# Nanobody mutations against a bacterial protein-tyrosine phosphatase

The target is a protein-tyrosine phosphatase from Sphingomonadaceae; the sequence shown may be one domain of it.

Target sequence: MMEANNDFDRVVQLEGGHNFRDIGGYPAADGRSVARGLVYRSGTMSELSDRDHAVLDTLGLQLICDFRSTTERARRPSRLPEAATYEIWSRDHKMSAGDLTEAMRRPGANSETSRRLMIEAYHDLAYEQAPSYRELFLRIAHGPLPLVFHCAAGKDRTGIAAALLLDLLGVTRDLVIEDYQLTDCFFSRGCELVTKDPVGGKLVGIAPEIWEPMMRADPAYLLAMFETVEARHGSAEGFLREELRLGDADIEAVRTRLLV

Starting nanobody, numbered sequentially along the chain: QVQLVESGGGLVQPGGSLRLSCAASGSISSFILVGWYRQAPGEQRESVASMTRRGVIHYADSVKGRFTISRDNAKNTVALQMNSLKPEDTAVYYCHALSVKGLRPHDYWGQGTQVTVSS

Folding the sequences together gives this model.
């Protein structure tokens, strides 16, 4: 648990939630701050209780942007409030996560080789998710707020989205990495959720020390993503403009709505 | 400081009825959720019925059609009408209320009232 930021209480405390938090409250380089209460990030919402629903109702959500594949959503459907008035958006997509678990089963696999596999995966992940990220940014720019975006753990697909958004808003790289690393406060919960998934038994037969690097929010992972987008587009904003095809009006709307 | 006090528990025959009441020392309309939980010996406490501030109600599957939750904001009370009682309904019943400050929920619990359905 993050003790130092009780005055910036970003974490939404939920019984059955995972990694659910406000992305606001960070200072931006131009002296403004990222607005609170408008954009949230999360892991899976498959175990939300009725009490959690009452808490989430206080947020006034207008959109849930679900980055999970159709298979993931069918396997672990979100348990959402019955009287929800918000939109749910999702898109099917392909991920290379299956290649990672296969490599972790090979002779010689260990925690360091698994860490390197994650670093390699992050070089591609933003591009694999680009259509979903385009939709998220357009919804932030022009759609109703507040919204939440999420994946399974709220770490990789979600963490890259959050990092790209905070970077666009002028949050320093150090703080962007700190926001990413907050996921480590939920490490035990994340491991629990993965190991109890009977259909996702991809980790069966792999020693925990081999797969645990997949559950960490290691800065090297996020930095690999930034390295690639900066090398190919000059900047993370360049990635948003070139790969996500966001125009000046889209970007200005995001900044106007989220910087206070 | 909110205090919740339950009443109306007791011993009843199978098929009988009981009405539980919960009085709150503060304004009940300020809670985002009110409801009832129960706990049988050796079991975990489970939600029985809940009602949001806007009146959205949820019941556990085991009690649907037999139990009815209601509240009276003017009297600061929450009630649970329990009909067609079964031996498996035997438990301590707790009044529950939930408030939120910022992003931090805070739970309030009564001390509980025993309901015993004799077999």
């Amino acid at each position: 648990m993050m003790e130092a930021n009780n005055d910036f209480d970003r974490v939404v405390q939920l019984e059955g939630g995972h990694n659910f938090r406000d992305i606001g409250g960070y200072p931006a380089a131009d002296g403004r701050s990222v607005a609170r209460g408008l954009v949230y990030r999360s892991g899976t919402m498959s175990e939300l209780s009725d009490r959690d629903h009452a808490v989430l109702d206080t947020l006034g959500l207008q959109l849930i942007c679900d980055f999970r594949s159709t298979t993931e959503r069918a396997r672990r459907p979100s348990r959402l409030p019955e009287a929800a008035t918000y939109e749910i958006w999702s898109r099917d997509h392909k991920m290379s996560a299956g290649d990672l678990t296969e490599a972790m089963r090979r002779p010689g696999a260990n925690s360091e080789t698994s860490r390197r596999l994650m670093i390699e995966a992050y070089h591609d992940l933003a591009y694999e998710q680009a259509p979903s990220y385009r939709e998220l940014f357009l919804r932030i720019a022009h759609g109703p707020l507040p919204l939440v975006f999420h994946c399974a753990a709220g770490k990789d697909r979600t963490g890259i989205a959050a990092a790209l958004l905070l970077d666009l808003l002028g949050v320093t790289r150090d703080l962007v990495i700190e926001d990413y690393q907050l996921t480590d406060c939920f490490f035990s919960r994340g491991c629990e959720l993965v190991t109890k998934d009977p259909v996702g038994g991809k980790l069966v037969g792999i020693a925990p020390e081999i797969w645990e690097p997949m559950m960490r929010a290691d800065p090297a992972y996020l930095l690999a993503m930034f390295e690639t987008v900066e090398a190919r587009h000059g900047s993370a904003e360049g990635f948003l403009r070139e790969e996500l095809r966001l125009g000046d009006a889209d970007i200005e709307a995001v900044r106007t709505r989220l910087l206070v | 400081q909110v205090q919740l006090v339950e009443s109306g528990g007791g011993l009843v025959q199978p098929g009988g009825s009981l009405r539980l009441s919960c009085a709150a020392s503060g304004s009940i309309s300020s809670f985002i959720l009110v409801g009832w939980y129960r706990q049988a010996p050796g079991e975990q406490r489970e939600s029985v019925a809940s009602m949001t501030r806007r009146g959205v109600i949820h019941y556990a599957d085991s009690v649907k059609g037999r139990f009815t939750i209601s509240r009276d904001n003017a009297k600061n009370t929450v009630a649970l009408q329990m009909n067609s009682l079964k031996p498996e309904d035997t438990a301590v019943y707790y009044c529950h209320a939930l408030s939120v400050k910022g992003l931090r929920p805070h739970d309030y619990w009564g001390q509980g009232t025993q309901v015993t359905v004799s077999s």

All structures and all binding outcomes reported here are computed predictions; none has been measured.

## 1. V to Q at position 100, L to F at position 103

Together, these two CDR3 mutations are predicted to impair binding relative to the starting design, which remains the running best. L103 packs against the target's R10, V11 and V12. F103 keeps those neighbors and adds D22, Y40 and L59, along with a backbone-to-backbone hydrogen bond to Q13. V100 only grazes V55 and T58, whereas Q100 forms a hydrogen bond to T58. The modelled contacts grow, so they do not explain the loss.

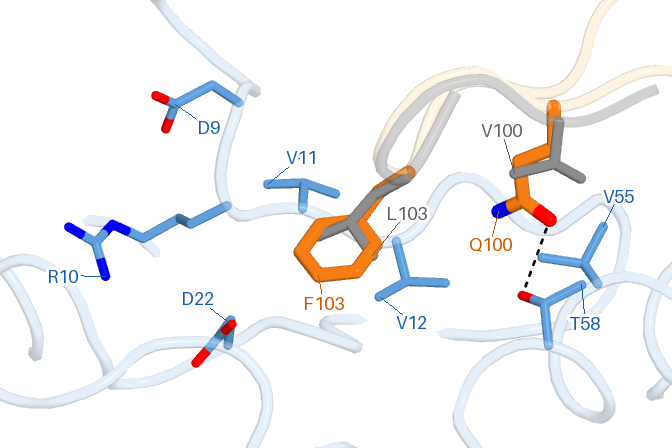
Close-up of V100Q and L103F, with the old side chains in gray, the new ones in orange and target residues including R10, V11, V12, D22 and T58 in blue. Throughout, dashed lines are the polar contacts of just the one model drawn; the description keeps to bonds found in a majority of the models.

## 2. I to Y at position 32, L to Q at position 98

Computed binding goes down sharply with this pair, and the starting design is retained. In that design, I32 in CDR1 rests on the target's A54, V55 and T58, while L98 in CDR3 lies against R51. The model finds no dependable placement for the double mutant, so its new contacts cannot be read. One plausible reason is that both mutations bring polar groups to positions where purely nonpolar side chains had been packing.

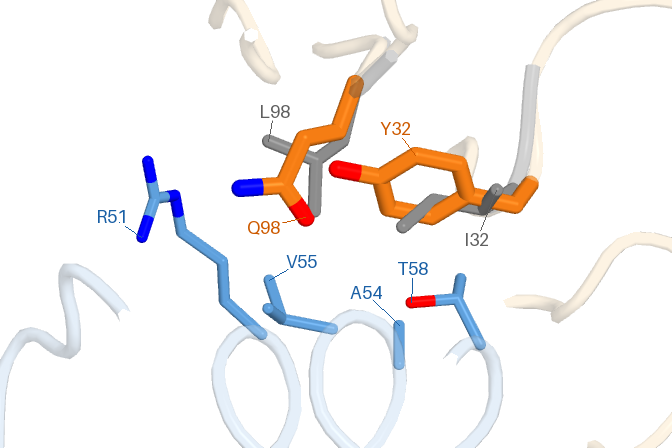
Close-up of I32Y and L98Q, laid onto the earlier design's pose, with the target's R51, A54, V55 and T58.

## 3. L to M at position 33, R to P at position 104

This round is expected to reduce affinity by a wide margin, leaving the running best unchanged. L33, in CDR1, packs on the target's R51 and A54. R104, in CDR3, makes only light contact with N6, D9 and Q13. The variant has no reliable modelled pose. Methionine is still nonpolar, but proline removes a positive charge near the acidic D9, which may contribute. The round does not separate the two effects.

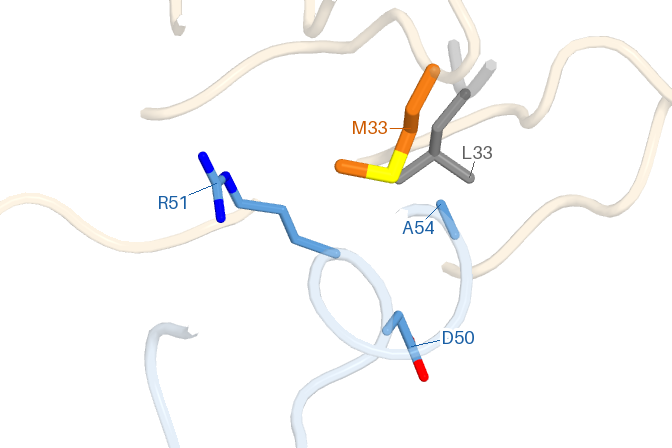
Close-up of L33M beside the target's D50, R51 and A54.

## 4. L to G at position 103, R to K at position 104

The combination is predicted to impair binding, and the starting design stays in place. G103 has no side chain to replace leucine's packing on the target's R10, V11 and V12, and it makes no steady contact. K104, by contrast, packs on D9 and forms a salt bridge with it, where R104 had only brushed past. Elsewhere, the binder's Y37 gains a hydrogen bond to E15 and V100 packs on T58, but I32 loses V55. A likely reading is that the new charge pairing does not repay the nonpolar surface lost at position 103.

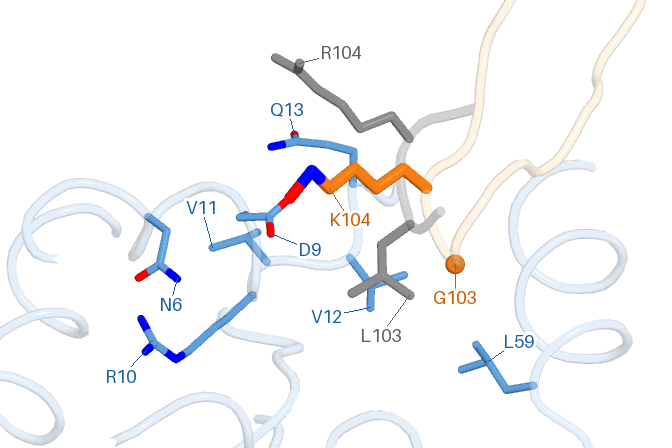
Close-up of L103G and R104K, with target residues including D9, R10, V11 and V12.

## 5. L to I at position 33, S to G at position 50, H to Q at position 58, R to S at position 104

With these four mutations, computed binding falls far below that of the running best, which is kept. Before the change, L33 packs on the target's R51 and A54, and H58 in CDR2 packs on D50. S50, also in CDR2, touches D50 lightly, and R104 makes slight contact with N6, D9 and Q13. No trustworthy pose emerges for the variant. With four positions altered and no readable contacts, the loss cannot be assigned to any one of them.

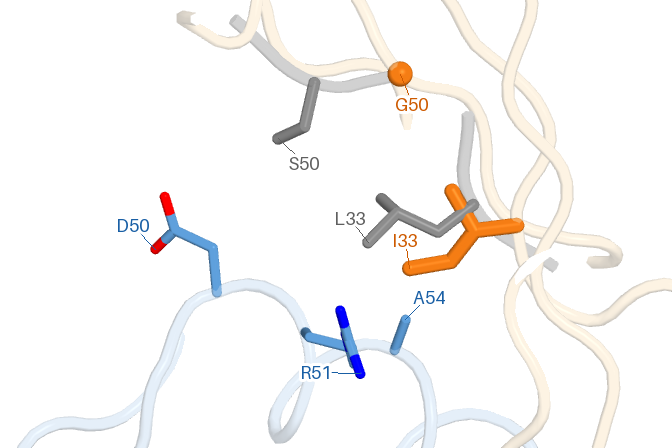
Close-up of L33I and S50G near the target's D50, R51 and A54.

## 6. R to N at position 104, D to S at position 107

A large drop in affinity is expected from this CDR3 pair, so the starting design carries on. Its D107 forms a salt bridge with the target's R51, while R104 sits loosely near N6, D9 and Q13. The model cannot settle the mutant at the interface. Serine carries no charge to pair with R51, which probably hurts, although the loss of positive charge at position 104 is not tested separately.

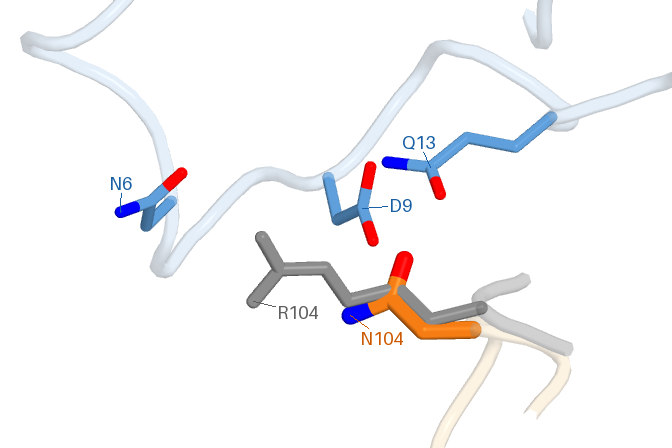
Close-up of R104N, laid onto the earlier design's pose, with the target's N6, D9 and Q13.

## 7. V to F at position 100, L to N at position 103

Binding is predicted to be strongly impaired, and the running best does not change. V100 is a small side chain with light contact to the target's V55 and T58; phenylalanine is much larger. L103 packs on R10, V11 and V12, and asparagine offers a small, uncharged polar group in its place. That is a poor substitute beside two valines, which may explain part of the loss. The variant's pose is too uncertain to show what either new residue does.

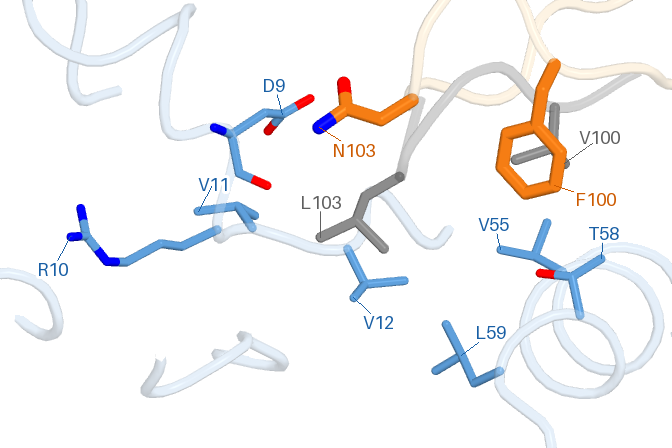
Close-up of V100F and L103N, laid onto the earlier design's pose, with target residues including R10, V11, V12, V55 and T58.

## 8. R to K at position 54, H to N at position 58

These CDR2 mutations are predicted to improve binding, and both enter the running best. N58 packs on the target's D50, just as H58 did. K54 makes no steady contact, giving up the faint touch R54 had with D57. Farther away, the binder's L103 no longer packs on V11. No contact is gained, so the modelled interface does not account for the improvement, and the round does not show which mutation matters more.

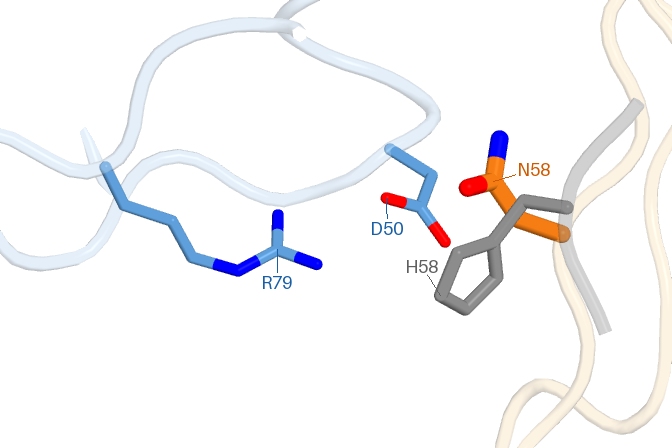
Close-up of H58N, with the target's D50 and R79.

## 9. R to A at position 53, P to Q at position 105

Computed binding goes up again, and the new running best carries A53 and Q105 alongside K54 and N58. Position 53, in CDR2, has no steady target contact before or after. At position 105, in CDR3, proline packs on the target's Q13, R51 and V55. Glutamine still packs on Q13 and V55, and its side chain adds hydrogen bonds to the backbone of Q13 and to R51. The gain plausibly reflects this added polar bonding, though R53A is not tested apart from it.

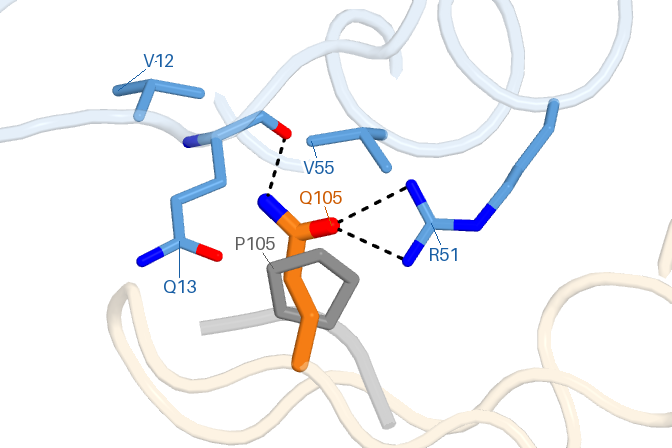
Close-up of P105Q, with the target's V12, Q13, R51 and V55.

## 10. V to Q at position 100, Q to E at position 105

This pair is expected to reduce affinity greatly compared with the running best, which is left as it was. Q105 is the residue hydrogen-bonded to the target's R51 and to the backbone of Q13, and V100 lightly touches T58. Glutamate might seem a natural partner for the positive R51, yet the variant has no dependable pose. The contacts therefore give no explanation, and the two mutations cannot be judged separately.

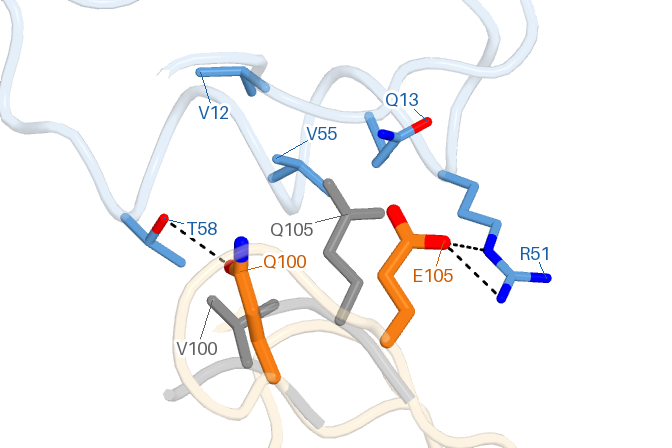
Close-up of V100Q and Q105E, with target residues including Q13, R51, V55 and T58.

## 11. I to V at position 32, T to N at position 52, K to R at position 101, L to R at position 103

The four mutations together are predicted to improve binding, and all of them join the running best. V32 keeps the packing of I32 on the target's A54 and T58. N52, in CDR2, gains a light touch on D57, while R101 is as free of steady contact as K101 was. The largest change is at position 103. L103 packs on R10 and V12, whereas R103 packs on D9, hydrogen-bonds to its backbone and forms a salt bridge with D22. Pairing a positive charge with this acidic site is the likeliest source of the gain, though it is not isolated.

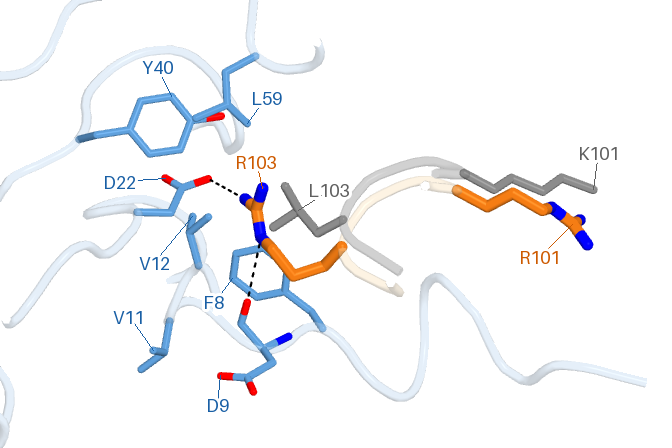
Close-up of K101R and L103R, with target residues including D9, V11, V12, D22 and Y40.

## 12. S to G at position 50, L to F at position 98

Against the updated running best, this round is predicted to impair binding, and neither mutation is kept. G50 loses the slight contact S50 had with the target's D50. F98 packs on R51, as L98 did, and also reaches A54 and V55. At the same time, the binder's L33 loses A54 and Q105 loses V55. The larger ring may simply take over surface that its neighbors were using, leaving little net benefit.

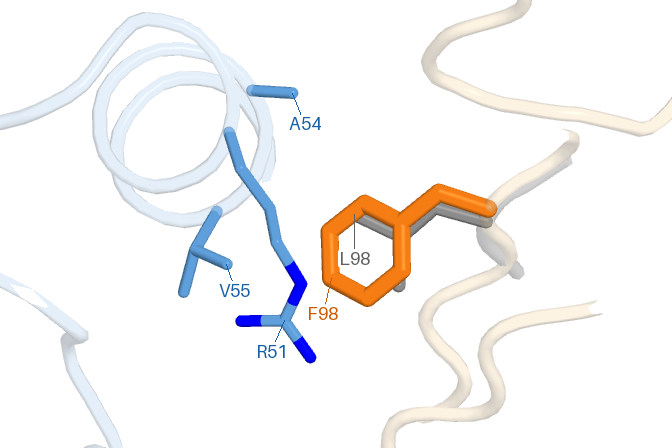
Close-up of L98F, with the target's R51, A54 and V55.

## 13. R to Y at position 103, D to Y at position 107

Computed binding goes down by a large amount, and the running best keeps R103 and D107. Y103 has many contacts: it packs on the target's R10, V11, V12, D22, Y40 and L59, and hydrogen-bonds to D22, Y40 and Q13, the last through backbones. It lacks the charge that let R103 form a salt bridge with D22. Y107 likewise gives up the salt bridge to R51 and hydrogen-bonds to E15 instead. The binder's Y37 and N52 gain hydrogen bonds to R51 and D57, but Q105 loses its bond to R51 and V100 its packing on T58. Losing two charge pairs may outweigh the added contacts.

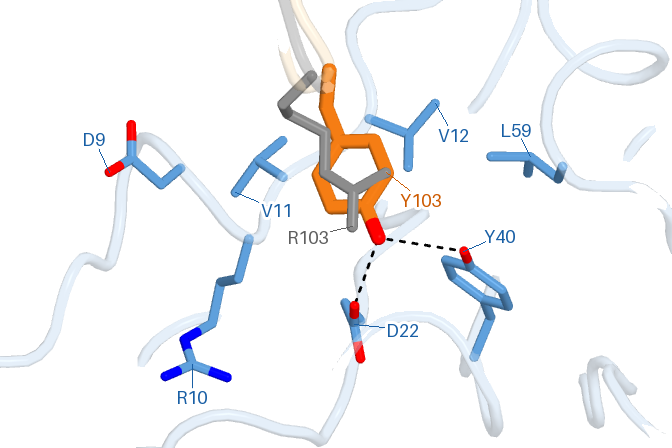
Close-up of R103Y, with target residues including R10, V11, V12, D22, Y40 and L59.

## 14. N to Y at position 58, V to A at position 100

This combination is expected to reduce affinity, so the running best stands. Y58 still packs on the target's D50, as N58 does. A100 only skims V55 and T58, where V100 packs on T58. The backbone of the binder's G102 gains a hydrogen bond to T58, and R103 now packs on R10 but sits close to the like-charged R36. Alanine's smaller nonpolar surface is one possible cause, with the effect of N58Y left unresolved.

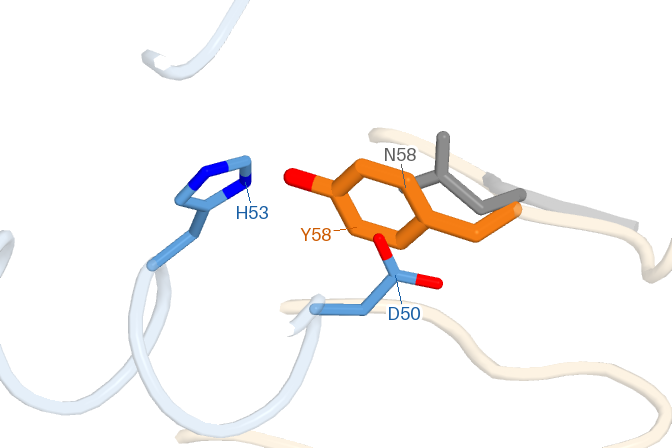
Close-up of N58Y, with the target's D50 and H53.

## 15. N to F at position 52, N to L at position 58, R to M at position 103, D to E at position 107

These mutations are together predicted to impair binding severely, and none is carried forward. In the running best, N52 lightly touches the target's D57, N58 packs on D50, R103 engages D9 and D22, and D107 pairs with R51. The variant has no reliable pose. Methionine cannot form the salt bridge R103 makes with D22, a probable cost. Glutamate keeps the negative charge of D107, so charge loss cannot explain any effect there.

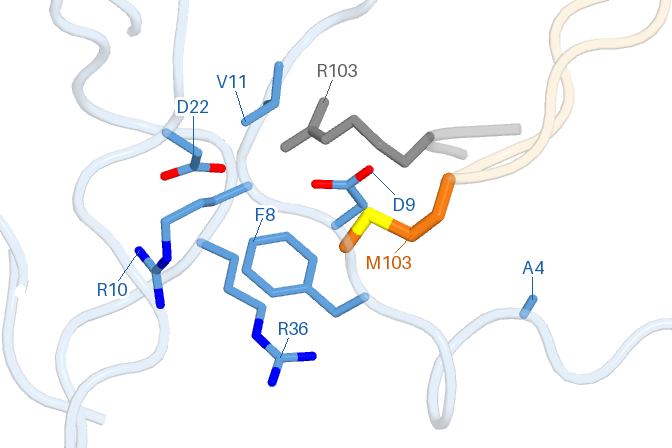
Close-up of R103M, laid onto the earlier design's pose, with target residues including D9, R10, D22 and R36.

## Final design

The best design overall is the one from round 11, carrying I32V, T52N, R53A, R54K, H58N, K101R, L103R and P105Q. Its predicted binding is far better than that of the starting design, and its interface is modelled with confidence.

Final nanobody: QVQLVESGGGLVQPGGSLRLSCAASGSISSFVLVGWYRQAPGEQRESVASMNAKGVINYADSVKGRFTISRDNAKNTVALQMNSLKPEDTAVYYCHALSVRGRRQHDYWGQGTQVTVSS

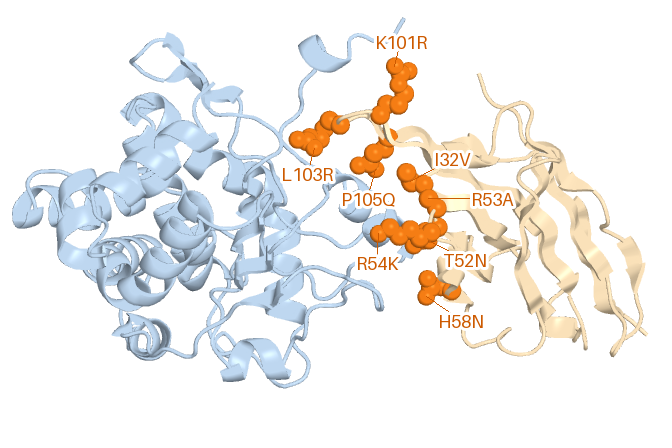
The whole final complex, with the target in pale blue, the binder in pale orange and the side chains that differ from the start as orange spheres.

## What this target wants from a binder

The predictions favor a nonpolar core flanked by well-placed polar and charged groups. In CDR1, V32 and L33 pack around the target's A54, with L33 also on R51. Valine or isoleucine serves at position 32, while the round with tyrosine there fares badly. Leucine is the safest choice at position 33, since the rounds with methionine and isoleucine both lose heavily, though always with other mutations. L98 suits R51; neither glutamine nor the larger phenylalanine appears in a successful round.

At position 100, a valine against T58 is favored over the glutamine, phenylalanine and alanine variants, none of which is tested alone. Position 103 favors arginine, which can pair with D22 and bond to the backbone of D9. Tyrosine and phenylalanine make broad contacts there, yet their rounds still lose, so contact area alone is a poor guide.

Glutamine at position 105 suits Q13 and R51 through hydrogen bonds, and the round with glutamate gives no support for adding a negative charge. Aspartate at position 107 should be kept for its salt bridge with R51: serine, tyrosine and even glutamate all occur in strongly losing rounds. Asparagine at position 58 is favored beside D50, though its contacts do not show why. R104 is best left alone, because every round that replaces it loses, with the cause unresolved. Above all, the predictions advise against giving up the charge pairs with D22 and R51 for extra packing.